# Tuning a minibinder against a Listeria YokE-like PH domain

The starting design is an 86-residue minibinder that lays one of its strands alongside a strand of its target, a YokE-like PH domain-containing protein from Listeria. All structures and effects described here come from a predictive model, and real binding may differ.

Target sequence: MYETMIAKAGARELLGMNTSLIYGSFSYRIEGELMELDGLWISNEDAFIFYLENEEIYLLKKFAYEEIQILEQKISIVSMTKKLILKFKNKESYTLLVANGEAKVFANSVNERIQKVSQD

Starting design: MKTSHRADIVLTDEEGNVRRAVAQPLSDDPSPRIRFEKLPDGSQRLVVRNKIATSELILYPPASLKVRVEYARIGLGTFGIKLQIL

Modelled complex:
Amino acid sequence: MYETMIAKAGARELLGMNTSLIYGSFSYRIEGELMELDGLWISNEDAFIFYLENEEIYLLKKFAYEEIQILEQKISIVSMTKKLILKFKNKESYTLLVANGEAKVFANSVNERIQKVSQD
Amino acid sequence: MKTSHRADIVLTDEEGNVRRAVAQPLSDDPSPRIRFEKLPDGSQRLVVRNKIATSELILYPPASLKVRVEYARIGLGTFGIKLQIL
């Protein structure tokens, strides 16, 4: 559950000051098949992270803010699921389906951090 | 020792069948670093670093090989590692 995954992330020392979180899917394709992983997206001062852990698998993916172009909220008037598009400077992108958390607040927080890295 | 973008992993299921898996990056980055190790508790740890991300995947010892294969095959797109049991 969302609260349980936050507790696990805390035990892994993945949460810092001013951390922003959502729970949702990480979507991608492998050999033509669409794959989805459900986990935590974590944004803090040091890193942009996707984290998933259960009894069989631990997955930690740390992204560099300087390689991210933007985290866009996709506007839909008919969707029950909030969607974010994570775009990288190398033209790759991922779709994030937000199940828990405030998608707009998260996207704004991440984009502010992307801007700060770009101004250095 | 040669640096490799590919790791061959040999797995044995609970029935004694030997299978081979290939871990390789699916990234457009041709030079990701790949490290594989088997931990003392039987876990398998795979770390891939490329320009965009560092990915760490740990597979805990499974009750069956089939379950571990499914998790490993999730891959992680262009930033991750596809682990496929052959």

Binder residues I52, T54, E56, I58 and Y60 form a ladder of backbone hydrogen bonds with target residues A64, K62, L60, Y58 and E56, respectively. Between the rungs, the binder's A53, L57 and L59 rest against the target's F63, L59 and I57. A binder helix adds a second surface, placing Y71 against target E56 and I57, and I74 against target Y28.

Each round mutates the incumbent, the best design so far. Mutations always refer to the binder.

## Round 1: P62→T + I81→V

Q: What happens when a loop proline becomes threonine and a strand isoleucine becomes valine?

A: P62→T + I81→V is predicted to improve binding and becomes the incumbent. Neither original residue holds a steady target contact; now T62 grazes target E55, while V81 stays clear. The binder shifts, bringing its A21 and V22 backbones into hydrogen bonds with target Y28, and A21 against target M35. This repositioning may explain the gain, but neither mutation can be credited alone.

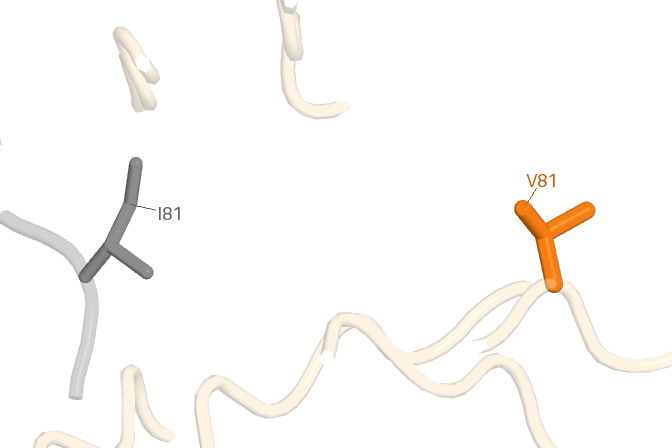
I81→V, with the old binder laid onto the new pose, the old side chain gray and the new orange; target residues, blue in close-ups, are too distant to appear here. Only one of the repeated predictions is pictured each time, with dashes for its possible hydrogen bonds; only those that persist from model to model count as bonds in the text.

## Round 2: R19→T

Q: Does it matter if this strand arginine becomes a small, neutral threonine?

A: R19→T is expected to leave affinity about the same, so the incumbent stays. Neither side chain steadily touches the target. The pose moves again, giving up the new A21 and V22 contacts while binder L65 meets target I57, which suggests those contacts are replaceable.

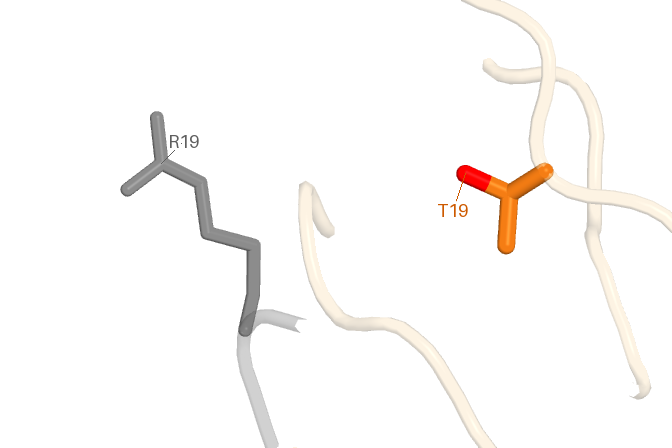
R19→T, with the old binder laid onto the new pose and no target residue near enough to draw.

## Round 3: Y60→K

Q: How does lysine compare with tyrosine at the end of the ladder?

A: The calculation favors Y60→K, and it is carried forward. Tyrosine hydrogen bonds to target R12 and E53 and lies along target residues E55 to Y58. Lysine keeps the backbone pairing with target E56, forms a salt bridge with E53 and hydrogen bonds to the N54 backbone. This acidic stretch may welcome the charge, or may simply fit better without the bulky tyrosine.

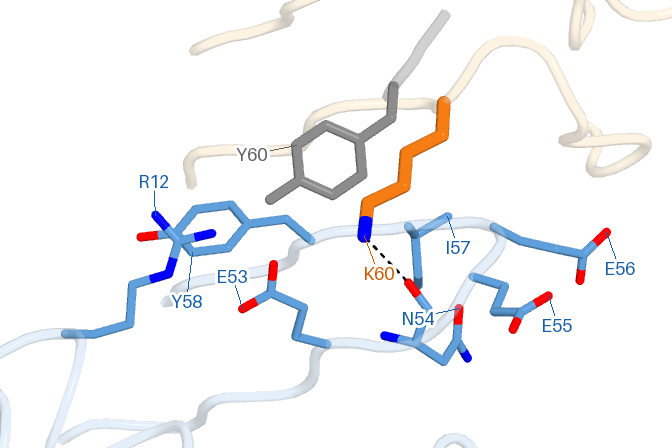
Y60→K among target R12, E53, N54, E55, E56, I57 and Y58.

## Round 4: G75→V

Q: What follows when a helix glycine gains a branched side chain?

A: G75→V is expected to enhance affinity greatly, and it joins the incumbent. Glycine makes no lasting contact, whereas valine sits against target L59. The pose adjusts: binder K51 gains a salt bridge with target E67 and binder A53 meets target K61, although binder S55 loses its hydrogen bond to K61 and binder K60 nears the like-charged target R12. Valine probably fills a hydrophobic gap between helix and target.

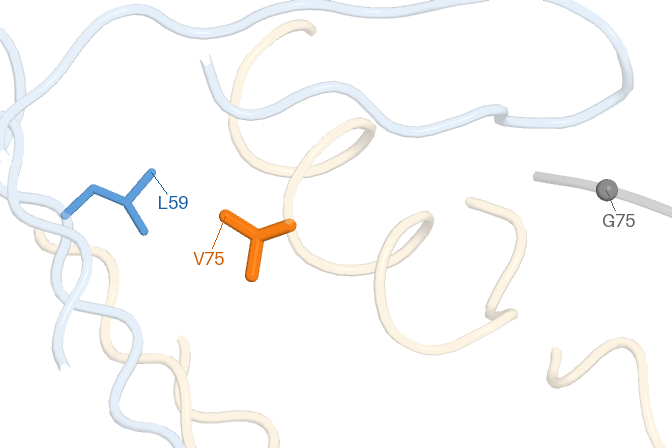
G75→V beside target L59, with the old binder laid onto the new pose.

## Round 5: K60→L

Q: What if position 60 carries an uncharged leucine?

A: With K60→L, predicted binding is essentially unchanged, and lysine stays. Leucine keeps the backbone bond to target E56 and touches E55. It gives up the salt bridge with target E53 but also removes the positive charge near R12. These effects may cancel; in any case, the salt bridge appears dispensable.

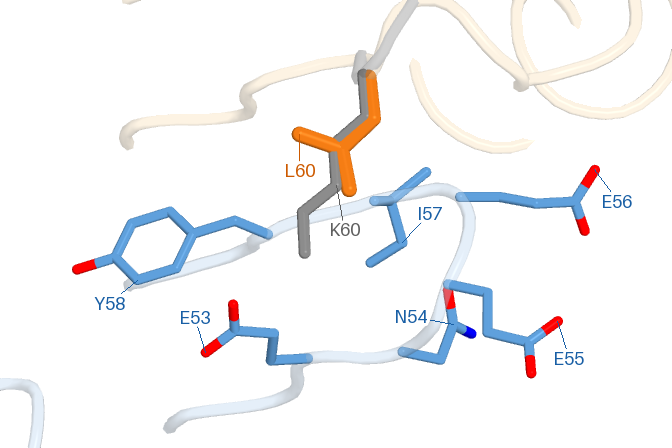
K60→L beside target residues E53 through Y58.

## Round 6: A53→G + L57→F

Q: How does the pairing strand respond to one smaller and one larger residue?

A: A53→G + L57→F is predicted to impair binding and is dropped. Alanine rests on target K61 and F63, while glycine only brushes K62 and F63. Phenylalanine meets target I57 and L59, as leucine does. Some contacts appear elsewhere, but the salt bridge to target E67 disappears. A more flexible strand or a crowded ring could be responsible.

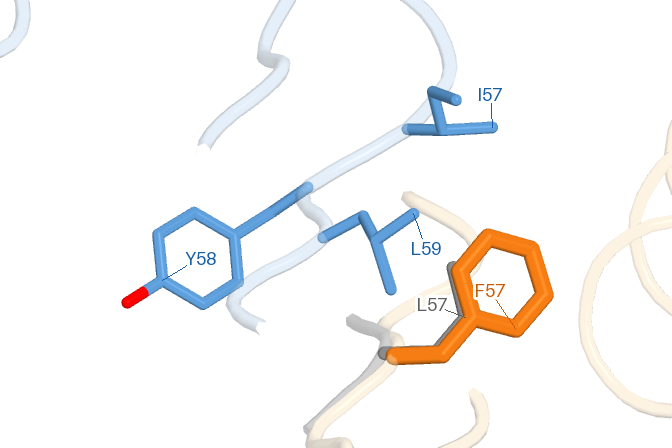
L57→F with target I57, Y58 and L59.

## Round 7: I74→V

Q: What does trimming one carbon from this helix residue do?

A: The calculation is indifferent to I74→V, so isoleucine remains. Both side chains reach target M35 and L37, and this hydrophobic patch seems to accept either size.

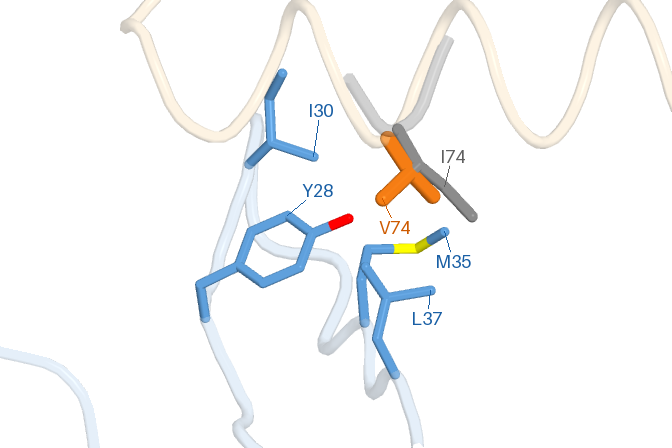
I74→V with target Y28, I30, M35 and L37.

## Round 8: K60→H + K82→R

Q: How do histidine and arginine fare in place of two lysines?

A: K60→H + K82→R is expected to bind about as well as the incumbent and is not adopted. Histidine retains the backbone bond to target E56 but loses the salt bridge with E53. Arginine adds a salt bridge with target E31, which binder K82 only leans against. The changes may offset each other, or both may matter little.

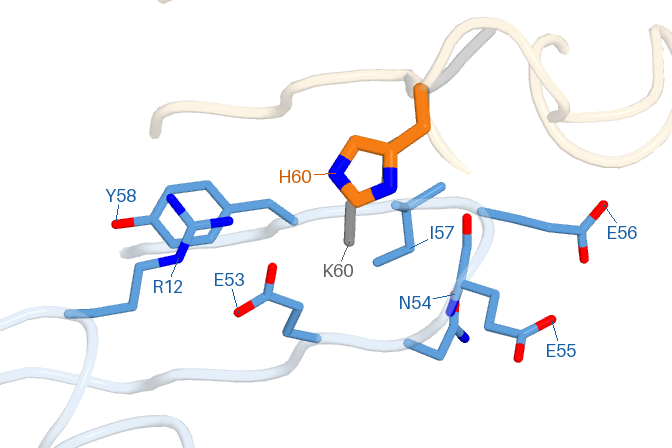
K60→H with target R12 and residues E53 through Y58.

## Round 9: S55→W + I58→F

Q: What comes of placing two aromatic residues on the pairing strand?

A: S55→W + I58→F is expected to be a weaker binder, so the incumbent stands. Phenylalanine reproduces isoleucine's contacts with target Y58. Serine touches only target K61, while tryptophan also reaches F26, L37 and L59. Those same three residues lose their contacts with binder T78, Y71 and V75, suggesting that tryptophan displaces the helix, though it is not tested alone.

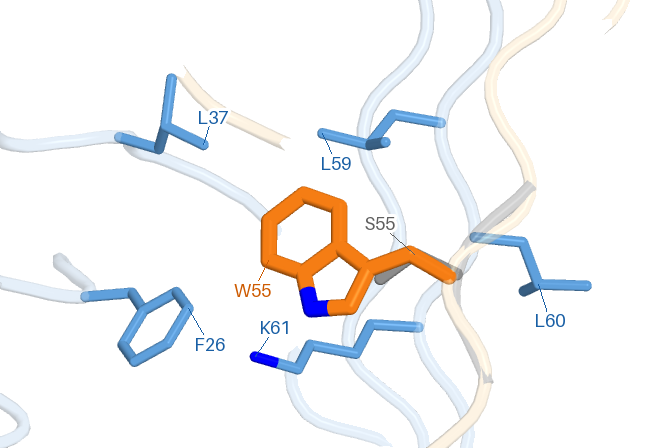
S55→W with target F26, L37, L59, L60 and K61.

## Round 10: L59→F + Y71→F

Q: What does phenylalanine do in both strand and helix?

A: No clear change in affinity is predicted for L59→F + Y71→F, and neither is kept. Binder F59 settles against target I57, which leucine only skims. Binder F71 preserves tyrosine's contacts with target L37 and I57 and adds L52. Extra hydrophobic contact does not necessarily make a better design.

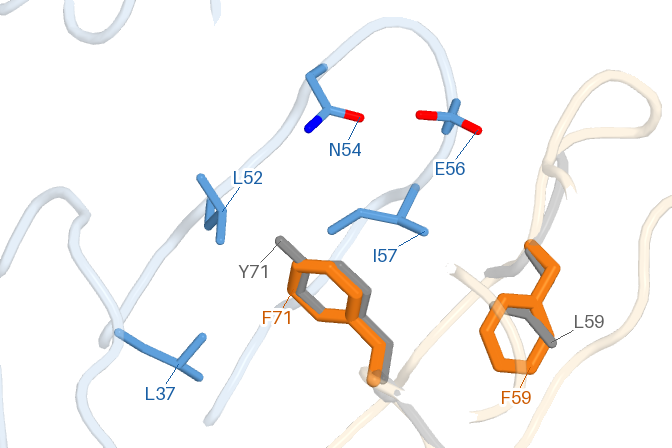
Y71→F and L59→F with target L37, L52, N54, E56 and I57.

## Round 11: I58→Y + Y71→M

Q: Suppose the strand gains a ring while the helix loses one?

A: I58→Y + Y71→M is neither favored nor disfavored by the calculation, and the incumbent holds. The new tyrosine keeps both the backbone bond and the packing with target Y58. Methionine still covers target L37 and I57, so position 71 seems not to require a ring.

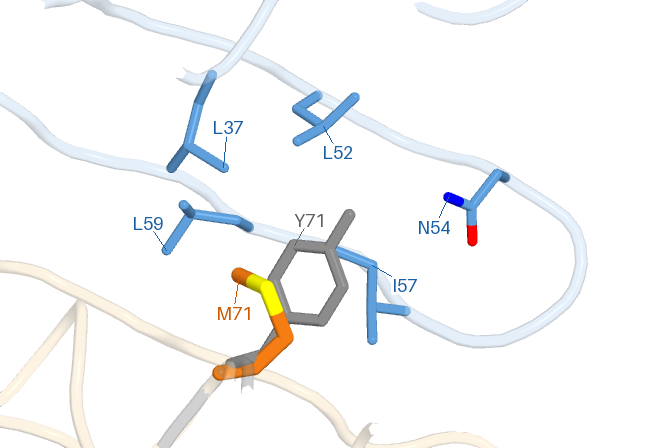
Y71→M with target L37, L52, N54, I57 and L59.

## Round 12: F79→L

Q: How does leucine compare with this helix phenylalanine?

A: F79→L makes little difference to predicted binding and is set aside. Phenylalanine lies against target K61, which leucine hardly reaches. K61 also loses contact with binder A53 but regains a hydrogen bond from binder S55, perhaps in compensation.

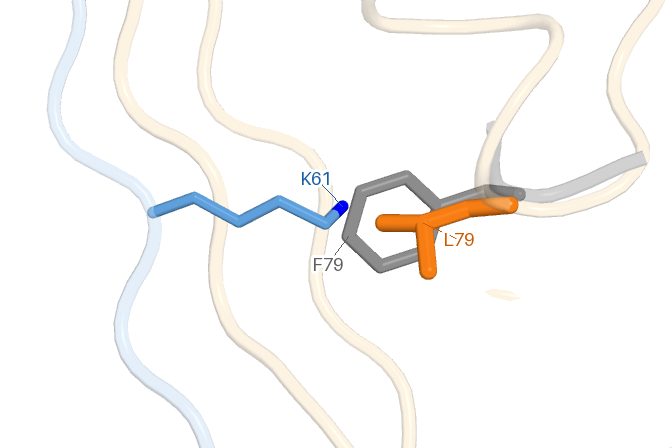
F79→L beside target K61.

## Round 13: K51→H + L57→D

Q: What happens with histidine in the loop and aspartate in the pairing strand?

A: K51→H + L57→D is expected to reduce affinity and is rejected. Histidine loses lysine's salt bridge with target E67, and aspartate makes only glancing contact where leucine nestles against target I57 and L59. A short, charged side chain is a poor partner for those hydrophobic residues, although either loss could explain the result.

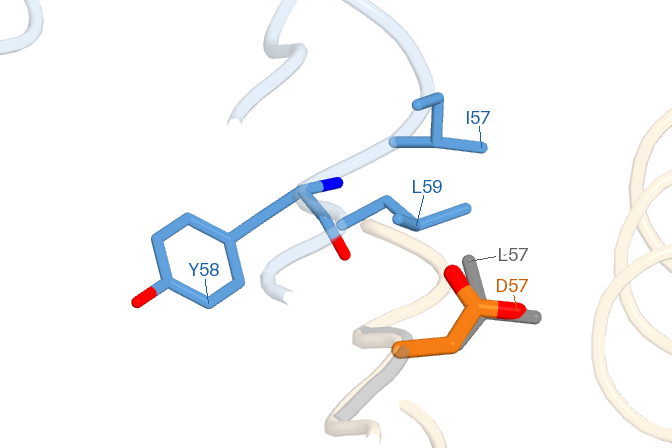
L57→D with target I57, Y58 and L59.

## Round 14: E56→I

Q: What if a rung of the ladder changes from acidic to hydrophobic?

A: Predicted affinity holds roughly level with E56→I, so the binder keeps glutamate. Both residues bond to target L60 through the backbone, which probably explains why the side chain matters so little.

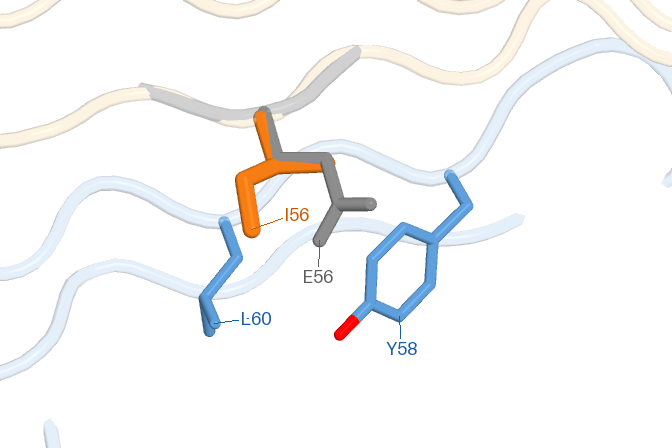
Binder E56→I with target Y58 and L60.

## Round 15: L57→W + K60→N

Q: How do tryptophan in mid-strand and asparagine just beyond it perform together?

A: The calculation strongly disfavors L57→W + K60→N, and both are discarded. Tryptophan still touches target I57 and L59. Asparagine keeps the backbone pairing with target E56 and bonds to the E55 backbone, but the salt bridge with E53 goes. So do the bridge to target E67 and contacts made by binder T62 and A63. Since position 60 tolerates other residues, bulk at 57 is the likelier cause, though the pair does not prove it.

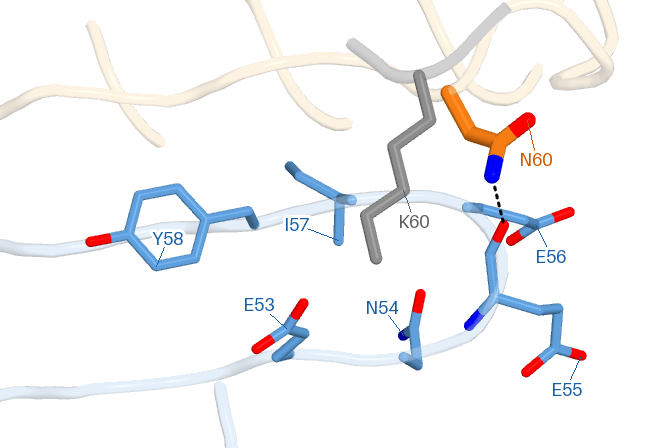
K60→N beside target residues E53 through Y58.

## Round 16: V10→T + K38→E

Q: What is the effect of a polar swap and a charge reversal on other binder strands?

A: V10→T + K38→E is predicted to be neutral for binding and is not retained. Neither position engages the target steadily, before or after. Binder T78 slips off target F26 at no apparent cost.

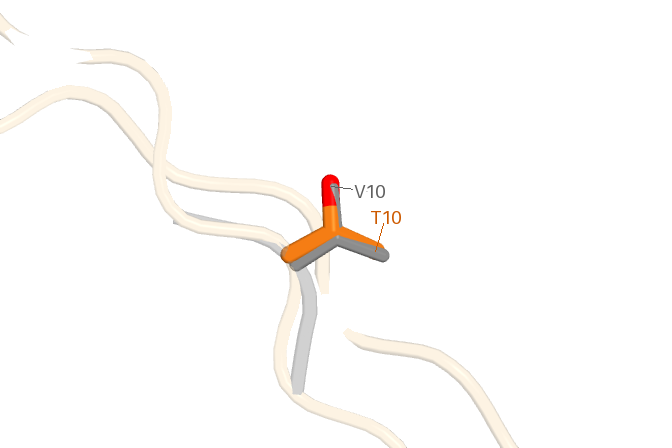
V10→T, with no target residue near enough to draw.

## Round 17: G77→F

Q: What happens when another helix glycine gains a hydrophobic side chain?

A: G77→F is expected to be a comparable binder, and glycine stays. Phenylalanine lies across target Y28, R29 and I30, where glycine only grazes Y28 and I30. The contacts do not explain why the added coverage brings no gain.

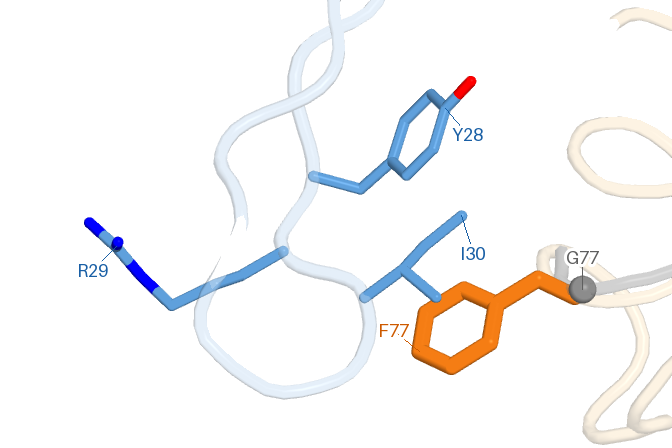
G77→F with target Y28, R29 and I30.

## Round 18: R73→Y

Q: How does tyrosine fare in place of a helix arginine?

A: R73→Y is predicted to impair binding severely, so arginine remains. Arginine lightly touches target I30, E33 and M35, while tyrosine finds no steady partner. The pose shifts, breaking the salt bridge to target E67 and parting binder L57 and K60 from target I57. The harm may come through this repositioning, as the local contacts are too slight to account for it.

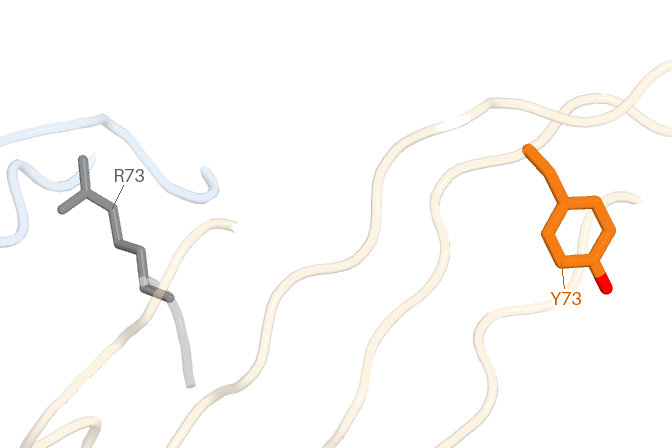
R73→Y, with the old binder laid onto the new pose and no target residue near enough to draw.

## The resulting design: Y60→K + P62→T + G75→V + I81→V

The best design overall is the incumbent from round 4, which also carries the mutations of rounds 1 and 3. It is expected to be a much stronger binder than the start, and its interface is predicted with confidence.

Final design: MKTSHRADIVLTDEEGNVRRAVAQPLSDDPSPRIRFEKLPDGSQRLVVRNKIATSELILKPTASLKVRVEYARIVLGTFGVKLQIL

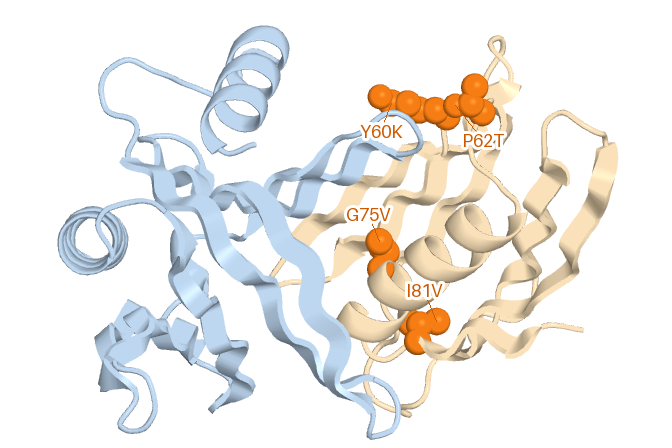
The whole final complex, with the target pale blue, the binder pale orange and the side chains that differ from the start as orange spheres.

## What this target wants from a binder

The predictions favor a paired strand backed by a closely fitting helix. Binder positions 52, 54, 56, 58 and 60 supply the backbone ladder, with some freedom of side chain at 56 and 58. At 60, lysine is preferred to tyrosine, but leucine does about as well as lysine, so charge appears optional.

On the helix, hydrophobic residues at 71, 74 and 75 cover target M35, L37, I57 and L59. Valine in place of glycine at 75 gives the clearest predicted gain, while 71 and 74 accept related side chains. Lysine at 51 and arginine at 73 are worth keeping: the first pairs with target E67, and the second may help set the pose.

Between the rungs, the calculation favors keeping small residues at 53 and 55, alanine and serine, and a medium-sized hydrophobic leucine at 57. It disfavors designs with glycine at 53, tryptophan at 55, or an aromatic or acidic residue at 57, although each is tested only with a second mutation. Tyrosine at 73 is strongly disfavored on its own, and enlarging a side chain merely to touch more of the target brings no reliable predicted benefit.